A binder for this site has to satisfy several kinds of chemistry at once. The surface offers a strand whose backbone can pair with a strand from a partner, greasy side chains on both sides of it, and helices where glycines leave shallow, nearly featureless ground. Arginines add positive charge at one end, and a glutamate adds negative charge at the other. Oily residues alone would leave the charges unanswered, while a very polar surface would waste the greasy patches.

The target is a DUF4262 domain-containing protein from Actinomycetes; "DUF" marks a domain of unknown function. Every structure and every outcome described here was computed, and nothing was tested at the bench.

Target sequence: MCFECENRDRSGFLDRLRGGVAARGWLVQGVERTGPYPSWAYTIGLSGYGLPELVVTGLPILAAGTLLNAMAAHVLHDSPPGPGDRIPLDDGRLLEVVELAEPSAHLVFAAALYGPEIRALQVVHADAKGRFPWSPDYRDGRAGQPVLGPRHAH
Starting binder, a 93-residue minibinder: MVYSGALLAGINLLMDEDGNVLVMQPEHVSEELAEEAALRLVRAIRRDPEYRRKFRRLVAELFGEDAYERVMREAERLAREYARRHGIEDLDE

Predicted structure:
């Protein structure tokens, strides 16, 4: 029996995720780039603590994992950030928080564990020049960071 | 980036130095990521007994007690293959 075959079974993969979240508190699920769709990641397990899941899009997958694991650890000990909050990273980049409009449409495995009423916050990161995706000159016009909810007013 | 792990033979699992975990969907795992992660894993296992213990536990938690040896055999094979192609003569270097 091959691990790849077992890992491709969605029911078996979900059972492993459920076990891992129970053992560890949360896991970060990564999705590597597929064609034009950029890499992205989300947490599975913060909902068990009554907290929103965390999401990032448009980062290389290992960077996404690093960011979300650090943020998940932080929000378990403090309150999560709110929509519109700005968070500076140690490397000088700035994040702005957006609440997802339809979290269950995107965070399929988190919704499978916790139901369709999960909440999720996306950490939206600026480009090298400090510009965000809602700016028309973000990445010199080359999109690449889908924003999965409306930007918070103000 | 300090993630290392086994993205091969159907194990889609990386762990950083602090034991934080990144799991990945089975499709779309690139060969380049899988080979580099395997080399990093072999190096981490050899040089850090605490990392080794945590990674073995992680594999057991997600895939069962008998998965670790299979995961490590494949990871070592790919790490050596990667090293040969890139002129790395010692996996610890």
């Amino acid at each position: 029996m091959c691990f790849e075959c077992e890992n491709r079974d969605r029911s078996g993969f979900l059972d492993r995720l459920r076990g891992g979240v129970a053992a560890r508190g949360w896991l970060v699920q990564g999705v590597e780039r597929t064609g034009p769709y950029p890499s992205w990641a989300y947490t599975i397990g913060l909902s068990g603590y009554g907290l929103p899941e965390l999401v990032v899009t448009g980062l290389p997958i290992l960077a996404a994992g690093t960011l979300l694991n650090a943020m998940a650890a932080h929000v378990l000990h403090d309150s999560p950030p709110g929509p519109g909050d700005r968070i500076p990273l140690d490397d000088g980049r700035l994040l702005e928080v957006v609440e997802l409009a339809e979290p269950s449409a995107h965070l399929v495995f988190a919704a499978a564990l916790y139901g369709p009423e999960i909440r999720a916050l996306q950490v939206v990161h600026a480009d090298a020049k400090g510009r965000f995706p809602w700016s028309p000159d973000y990445r010199d016009g080359r999109a690449g960071q889908p924003v999965l909810g409306p930007r918070h007013a103000h | 980036m300090v993630y290392s792990g086994a993205l091969l033979a159907g194990i889609n699992l990386l762990m950083d130095e602090d034991g934080n975990v990144l799991v990945m969907q089975p499709e779309h795992v690139s060969e380049e990521l899988a080979e580099e992660a395997a080399l990093r894993l072999v190096r981490a296992i050899r040089r850090d007994p605490e990392y080794r213990r945590k990674f073995r536990r992680l594999v057991a938690e997600l895939f069962g007690e008998d998965a670790y040896e299979r995961v490590m055999r494949e990871a070592e094979r790919l790490a050596r293959e990667y090293a040969r192609r890139h002129g790395i003569e010692d996996l610890d270097e």

In the starting model, the binder's third strand ran alongside target residues 27 to 31. Binder V23 paired backbone to backbone with target V28 and G30, and binder L22 sat among V28, I61 and G65. Nearby, binder Y3 covered target L62 and G65, and binder E61 formed a salt bridge with target R24. Each variant below was built on the best design so far, beginning with this one.

The first variant carried L14V, on the binder's second strand. It is predicted to weaken binding greatly, so the starting design stayed in place. L14 had only grazed target L62, and the model of the valine version gave no dependable placement of the binder. Valine is also greasy, only smaller, and so slight a contact does not explain so large a drop.

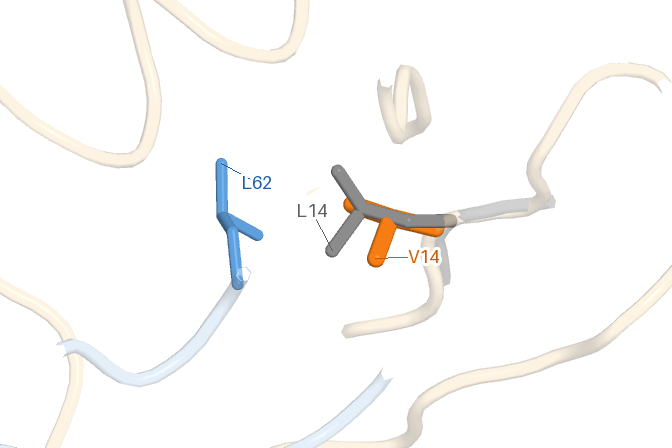
L14V in close-up, with the old side chain in gray, the new one in orange and target residue L62 in blue. Throughout, dashed lines are the polar contacts of just the one model drawn; a bond that most other predictions lack is treated as absent in the text.

L22F changed the middle of the pairing strand. Predicted binding was much reduced, and the mutation was not kept. L22 had nestled against target V28, I61 and G65, but with phenylalanine no trustworthy docked structure emerged. Both side chains are greasy, so the likelier problem is size: the bulkier ring may not fit where leucine did.

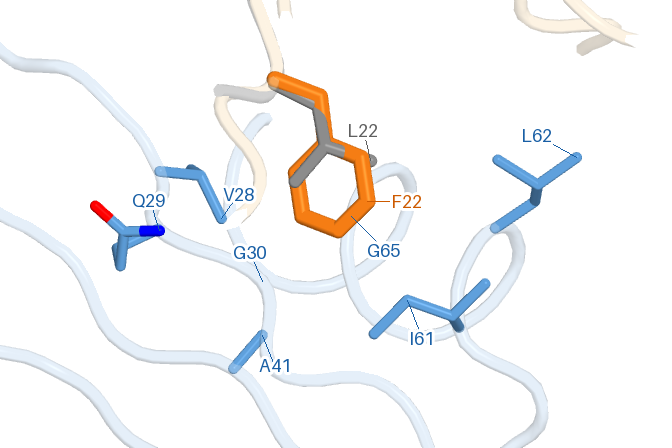
L22F in close-up, with target residues including V28, I61, L62 and G65.

One position along, V23S replaced a greasy side chain with a small polar one. The variant came out far behind in the prediction, and the starting design remained the best. V23 joined its backbone to target V28 and G30 while its side chain lay against Q29. Serine has a backbone too, so the pairing was not ruled out in principle, yet the binder could no longer be placed with confidence. The loss of valine's greasy bulk is a plausible reason.

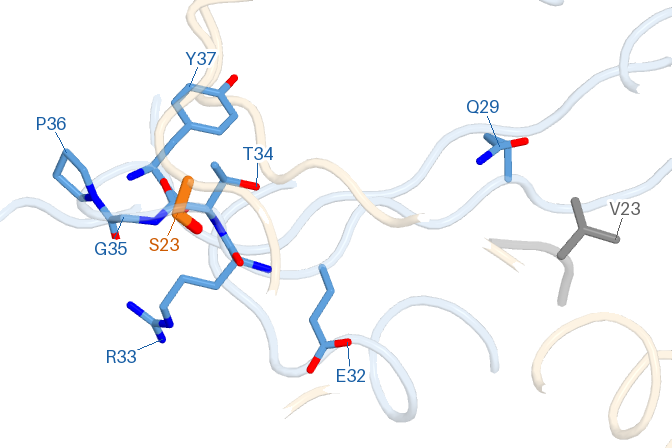
V23S in close-up, the variant laid onto the earlier design's pose, with target residues including Q29 and E32.

L62F lies on the binder's second helix. It is predicted to strengthen binding, and it was carried forward. The original leucine had little more than brushed target R16 and G20. Phenylalanine made firm contact with both and also reached target L27. A larger, aromatic side chain probably suits this spot because it can cover the glycine and touch the leucine while lying beside arginine.

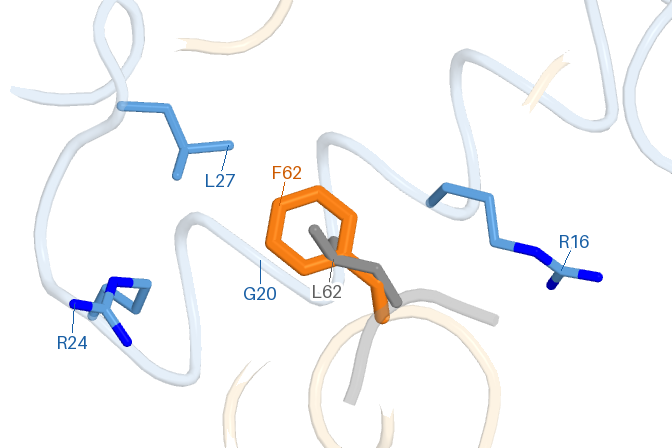
L62F in close-up, with target residues R16, G20, R24 and L27.

On the same helix, L58A trimmed a side chain that had rested on target R24. Predicted affinity increased, and alanine joined the best design so far. That is surprising from the local contact alone, since alanine scarcely met R24. Elsewhere, binder I11 and Q25 now touched target F13, and binder H28 paired its backbone with that of target E32. Against that, M24 left E32 and I61 for G30, and Q25 lost its backbone pairing with G30. With gains and losses so mixed, the contacts do not settle why the smaller residue did better.

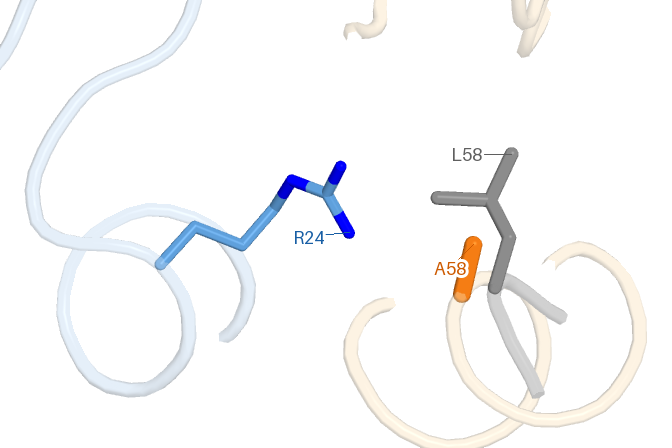
L58A in close-up, with target residue R24.

E74T was made on the third helix, at a position with no lasting contact with the target. Predicted binding was reduced, and E74 was retained. Threonine made no lasting contact either. The model did shift elsewhere: binder M1 met target L62 and M24 regained E32 and I61, while V21 lost L27, L33 lost L62, and the H28 backbone pairing with E32 disappeared. The mutation removes a negative charge, but nothing in the contacts ties that directly to the outcome.

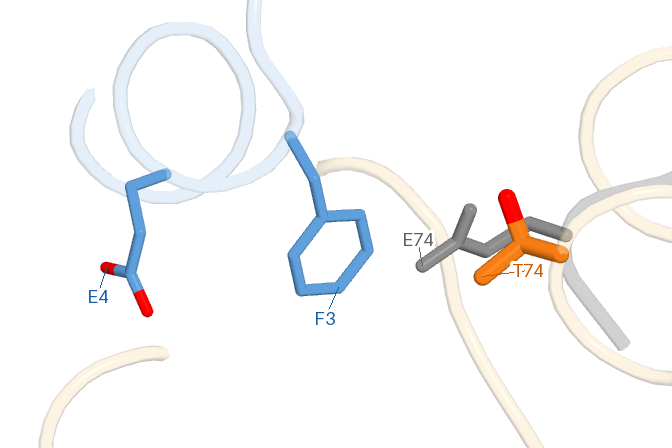
E74T in close-up, with target residues F3 and E4.

The pair M24L/Q25K altered the end of the pairing strand and the loop after it. Together these mutations are predicted to weaken binding severely, and neither was kept. M24 had lain against target G30, and Q25 against F13 and F109; the double variant yielded no pose worth relying on. Lysine brings a positive charge to a spot bordered by two phenylalanines, which may suit it poorly, but leucine changed at the same time and the blame cannot be divided.

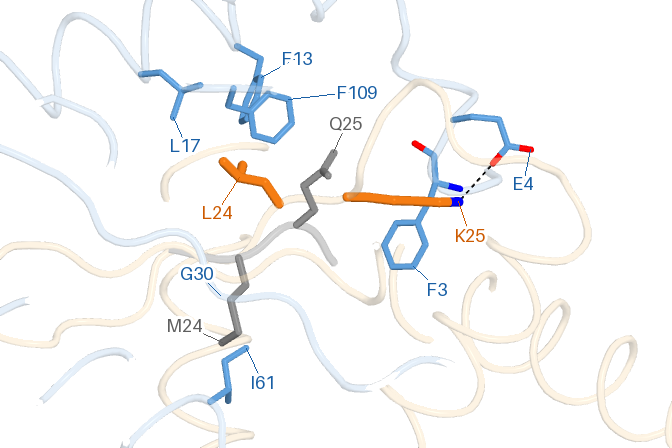
M24L/Q25K in close-up, with target residues including F13, G30, I61 and F109.

V21W put a much larger aromatic residue on the pairing strand. The variant fell far behind in the prediction, so V21 stayed. Locally this looks odd: tryptophan kept the contacts with target R24 and L27 and the backbone hydrogen bond to N69, and it added G20. Around it, however, binder I11 swapped F13 for F3, L33 lost L62, and H28 lost its backbone pairing with E32, although Y3 gained T66 and L22 gained L62. One reading is that the extra bulk disturbed its neighbors more than its own contact repaid.

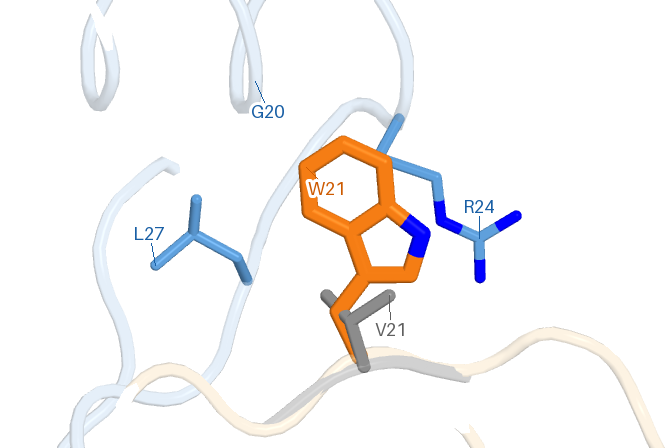
V21W in close-up, with target residues G20, R24 and L27.

N20F sits just before that position, where the binder's asparagine rested against target N69. Predicted affinity dropped sharply, and N20 was left in place. No reliable arrangement of the complex came with the phenylalanine. Exchanging a polar side chain for a large greasy one beside a polar asparagine is a likely mismatch.

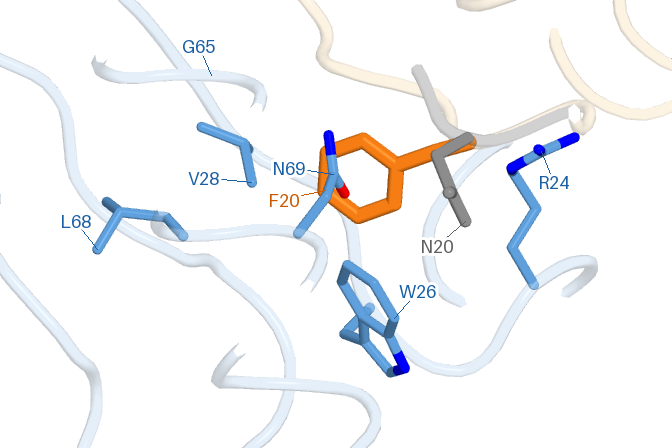
N20F in close-up, the variant laid onto the earlier design's pose, with target residues including R24, V28, G65 and N69.

R40H/F62L joined a change on the first helix to a return to leucine at position 62. Predicted binding was heavily reduced, and the best design so far kept both R40 and F62. Leucine still touched target G20 and L27 but lost R24, which fits the earlier gain from phenylalanine there. Binder R40 had only skimmed target L62, and histidine did not hold even that. Other contacts moved too: M24 regained E32 and I61 and Q25 its backbone pairing with G30, while I11 and Q25 lost F13 and V21 lost L27. Since the two mutations came together, the size of the drop cannot be assigned to either.

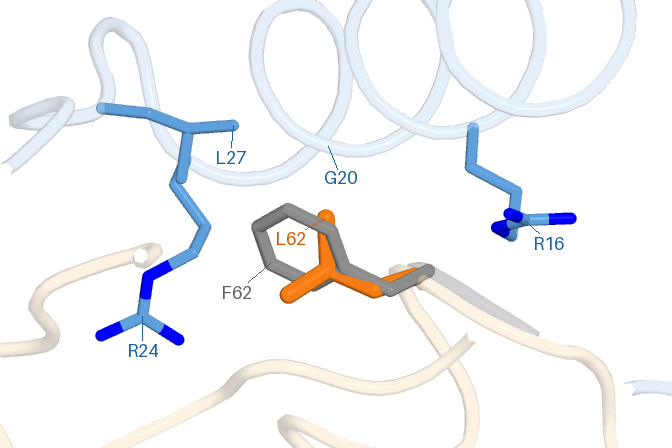
F62L, from the R40H/F62L variant, in close-up, with target residues R16, G20, R24 and L27.

Y3W/N12L changed a loop near the start of the binder and a residue on its second strand. The variant came out ahead in the prediction, and both mutations were carried forward. Y3 had covered target L62 and G65 while hydrogen bonding to the backbone of G65 and to N69. Tryptophan covered the same two residues, but its hydrogen bonds went to the backbone of L62 and to T66. Its large aromatic surface, which can still hydrogen bond, plausibly suits this mixed patch. Binder M24 also regained I61, while V21 lost L27 and L33 lost L62. Position 12 had no lasting contact before or after, yet its share of the gain remains unknown.

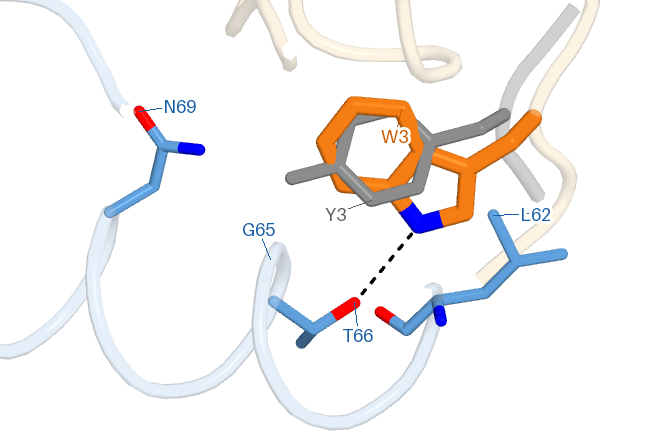
Y3W, from the Y3W/N12L variant, in close-up, with target residues L62, G65, T66 and N69.

A44R introduced a long, positively charged side chain on the first helix. Predicted binding was essentially unchanged, and alanine was retained. Neither residue kept any contact with the target, so a neutral result is what one would expect from a position facing away from the interface.

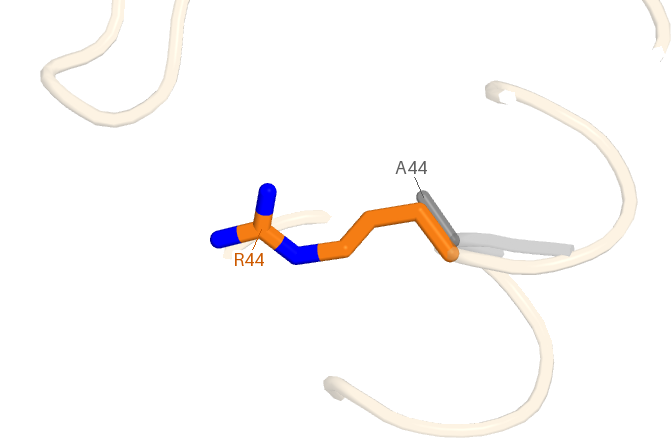
A44R in close-up, with no target residue near enough to be drawn.

N20S/S30Y altered the start of the pairing strand and a loop beyond its end. This double variant is predicted to bind far more weakly, and neither mutation was kept. S20 lost the contact with target N69 that N20 had made. S30 had hydrogen bonded to target E32 through both its backbone and its side chain; Y30 gave that up and lay against F109 instead. The whole binder also settled differently on the target. Losing polar contacts at both places may have contributed, but the two effects cannot be separated.

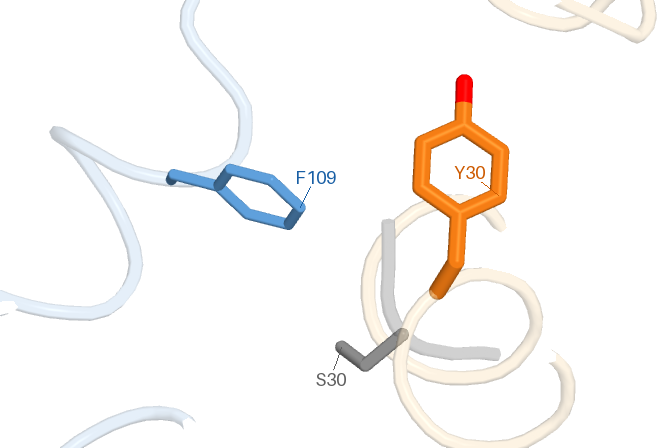
S30Y, from the N20S/S30Y variant, in close-up, the old binder laid onto the new pose, with target residue F109.

Q25L/E61G combined a loop mutation with one on the second helix. Predicted affinity decreased by a wide margin, and the best design so far was unaltered. L25 kept target F13 and F109 and added Q29, so that contact was not lost. E61, however, had held a salt bridge with target R24 and touched A23, whereas glycine has no side chain and only skirted G19, G20 and A23. Leaving the arginine's charge unanswered is a likely cost, though Q25L changed alongside it, and the hydrogen bonds from S30 to E32 vanished as well.

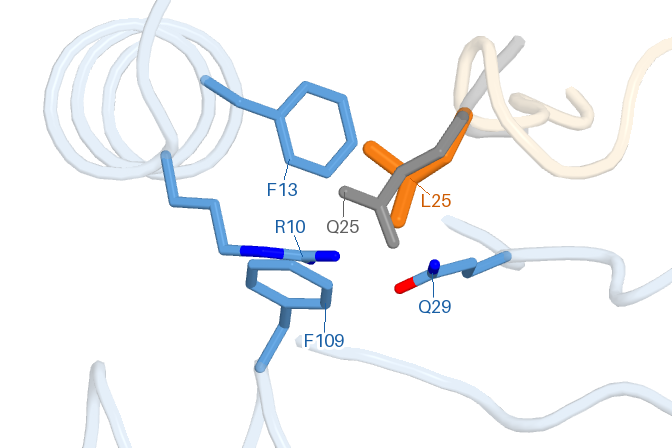
Q25L, from the Q25L/E61G variant, in close-up, with target residues R10, F13, Q29 and F109.

L33I exchanged two greasy side chains of equal size but different branching on the first helix. The variant came out behind in the prediction, and L33 stayed. Leucine had rested against target E32, while isoleucine made only a glancing contact. The different shape may simply reach the glutamate less well.

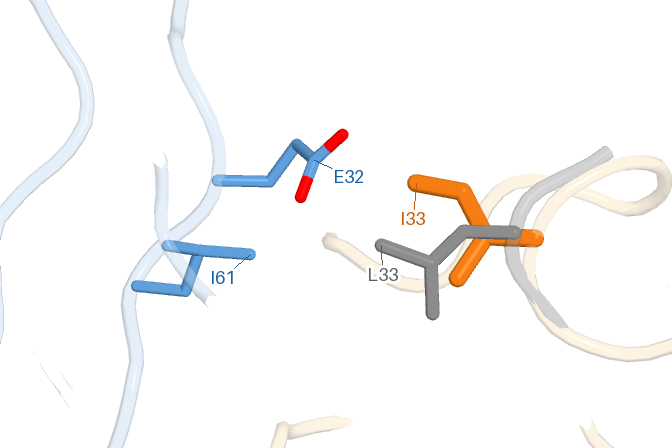
L33I in close-up, with target residues E32 and I61.

The overall best is therefore the design carrying Y3W, N12L, L58A and L62F, which is predicted to bind far more strongly than the starting binder.

Final binder: MVWSGALLAGILLLMDEDGNVLVMQPEHVSEELAEEAALRLVRAIRRDPEYRRKFRRAVAEFFGEDAYERVMREAERLAREYARRHGIEDLDE

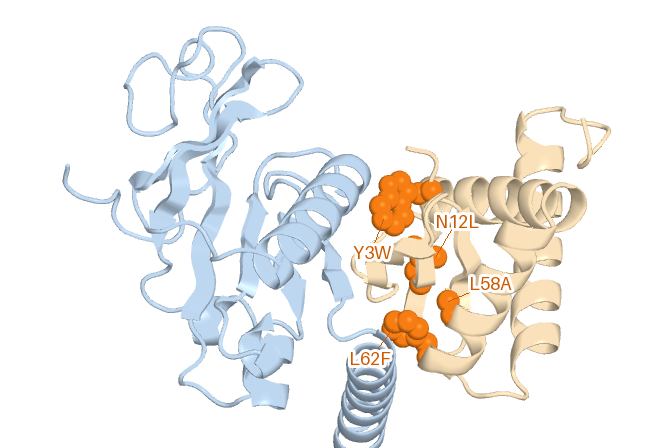
The whole final complex, with the target in pale blue, the binder in pale orange and the side chains that differ from the start as orange spheres.

What the predictions favor is a binder whose third strand pairs with target V28 and G30 and carries modest side chains. Valine at 21 and 23 and leucine at 22 did better than the tryptophan, serine and phenylalanine tried there. N20 suits the polar neighbor N69 better than phenylalanine; serine also fared badly there, but only alongside S30Y. On the second helix, the models favor phenylalanine at 62, over target G20, R24 and L27, and a small residue at 58. They also support keeping a negative charge at 61 to answer R24, though its loss was seen only together with Q25L. In the loop at position 3, a large aromatic that can hydrogen bond looks promising near L62, G65 and T66, with the caveat that N12L came with it. Toward target E32, S30 and L33 are best left alone. The main things to avoid are oversized rings on the pairing strand, greasy groups beside N69, and the assumption that a residue without target contacts is free to change: A44R was neutral, but E74T was not.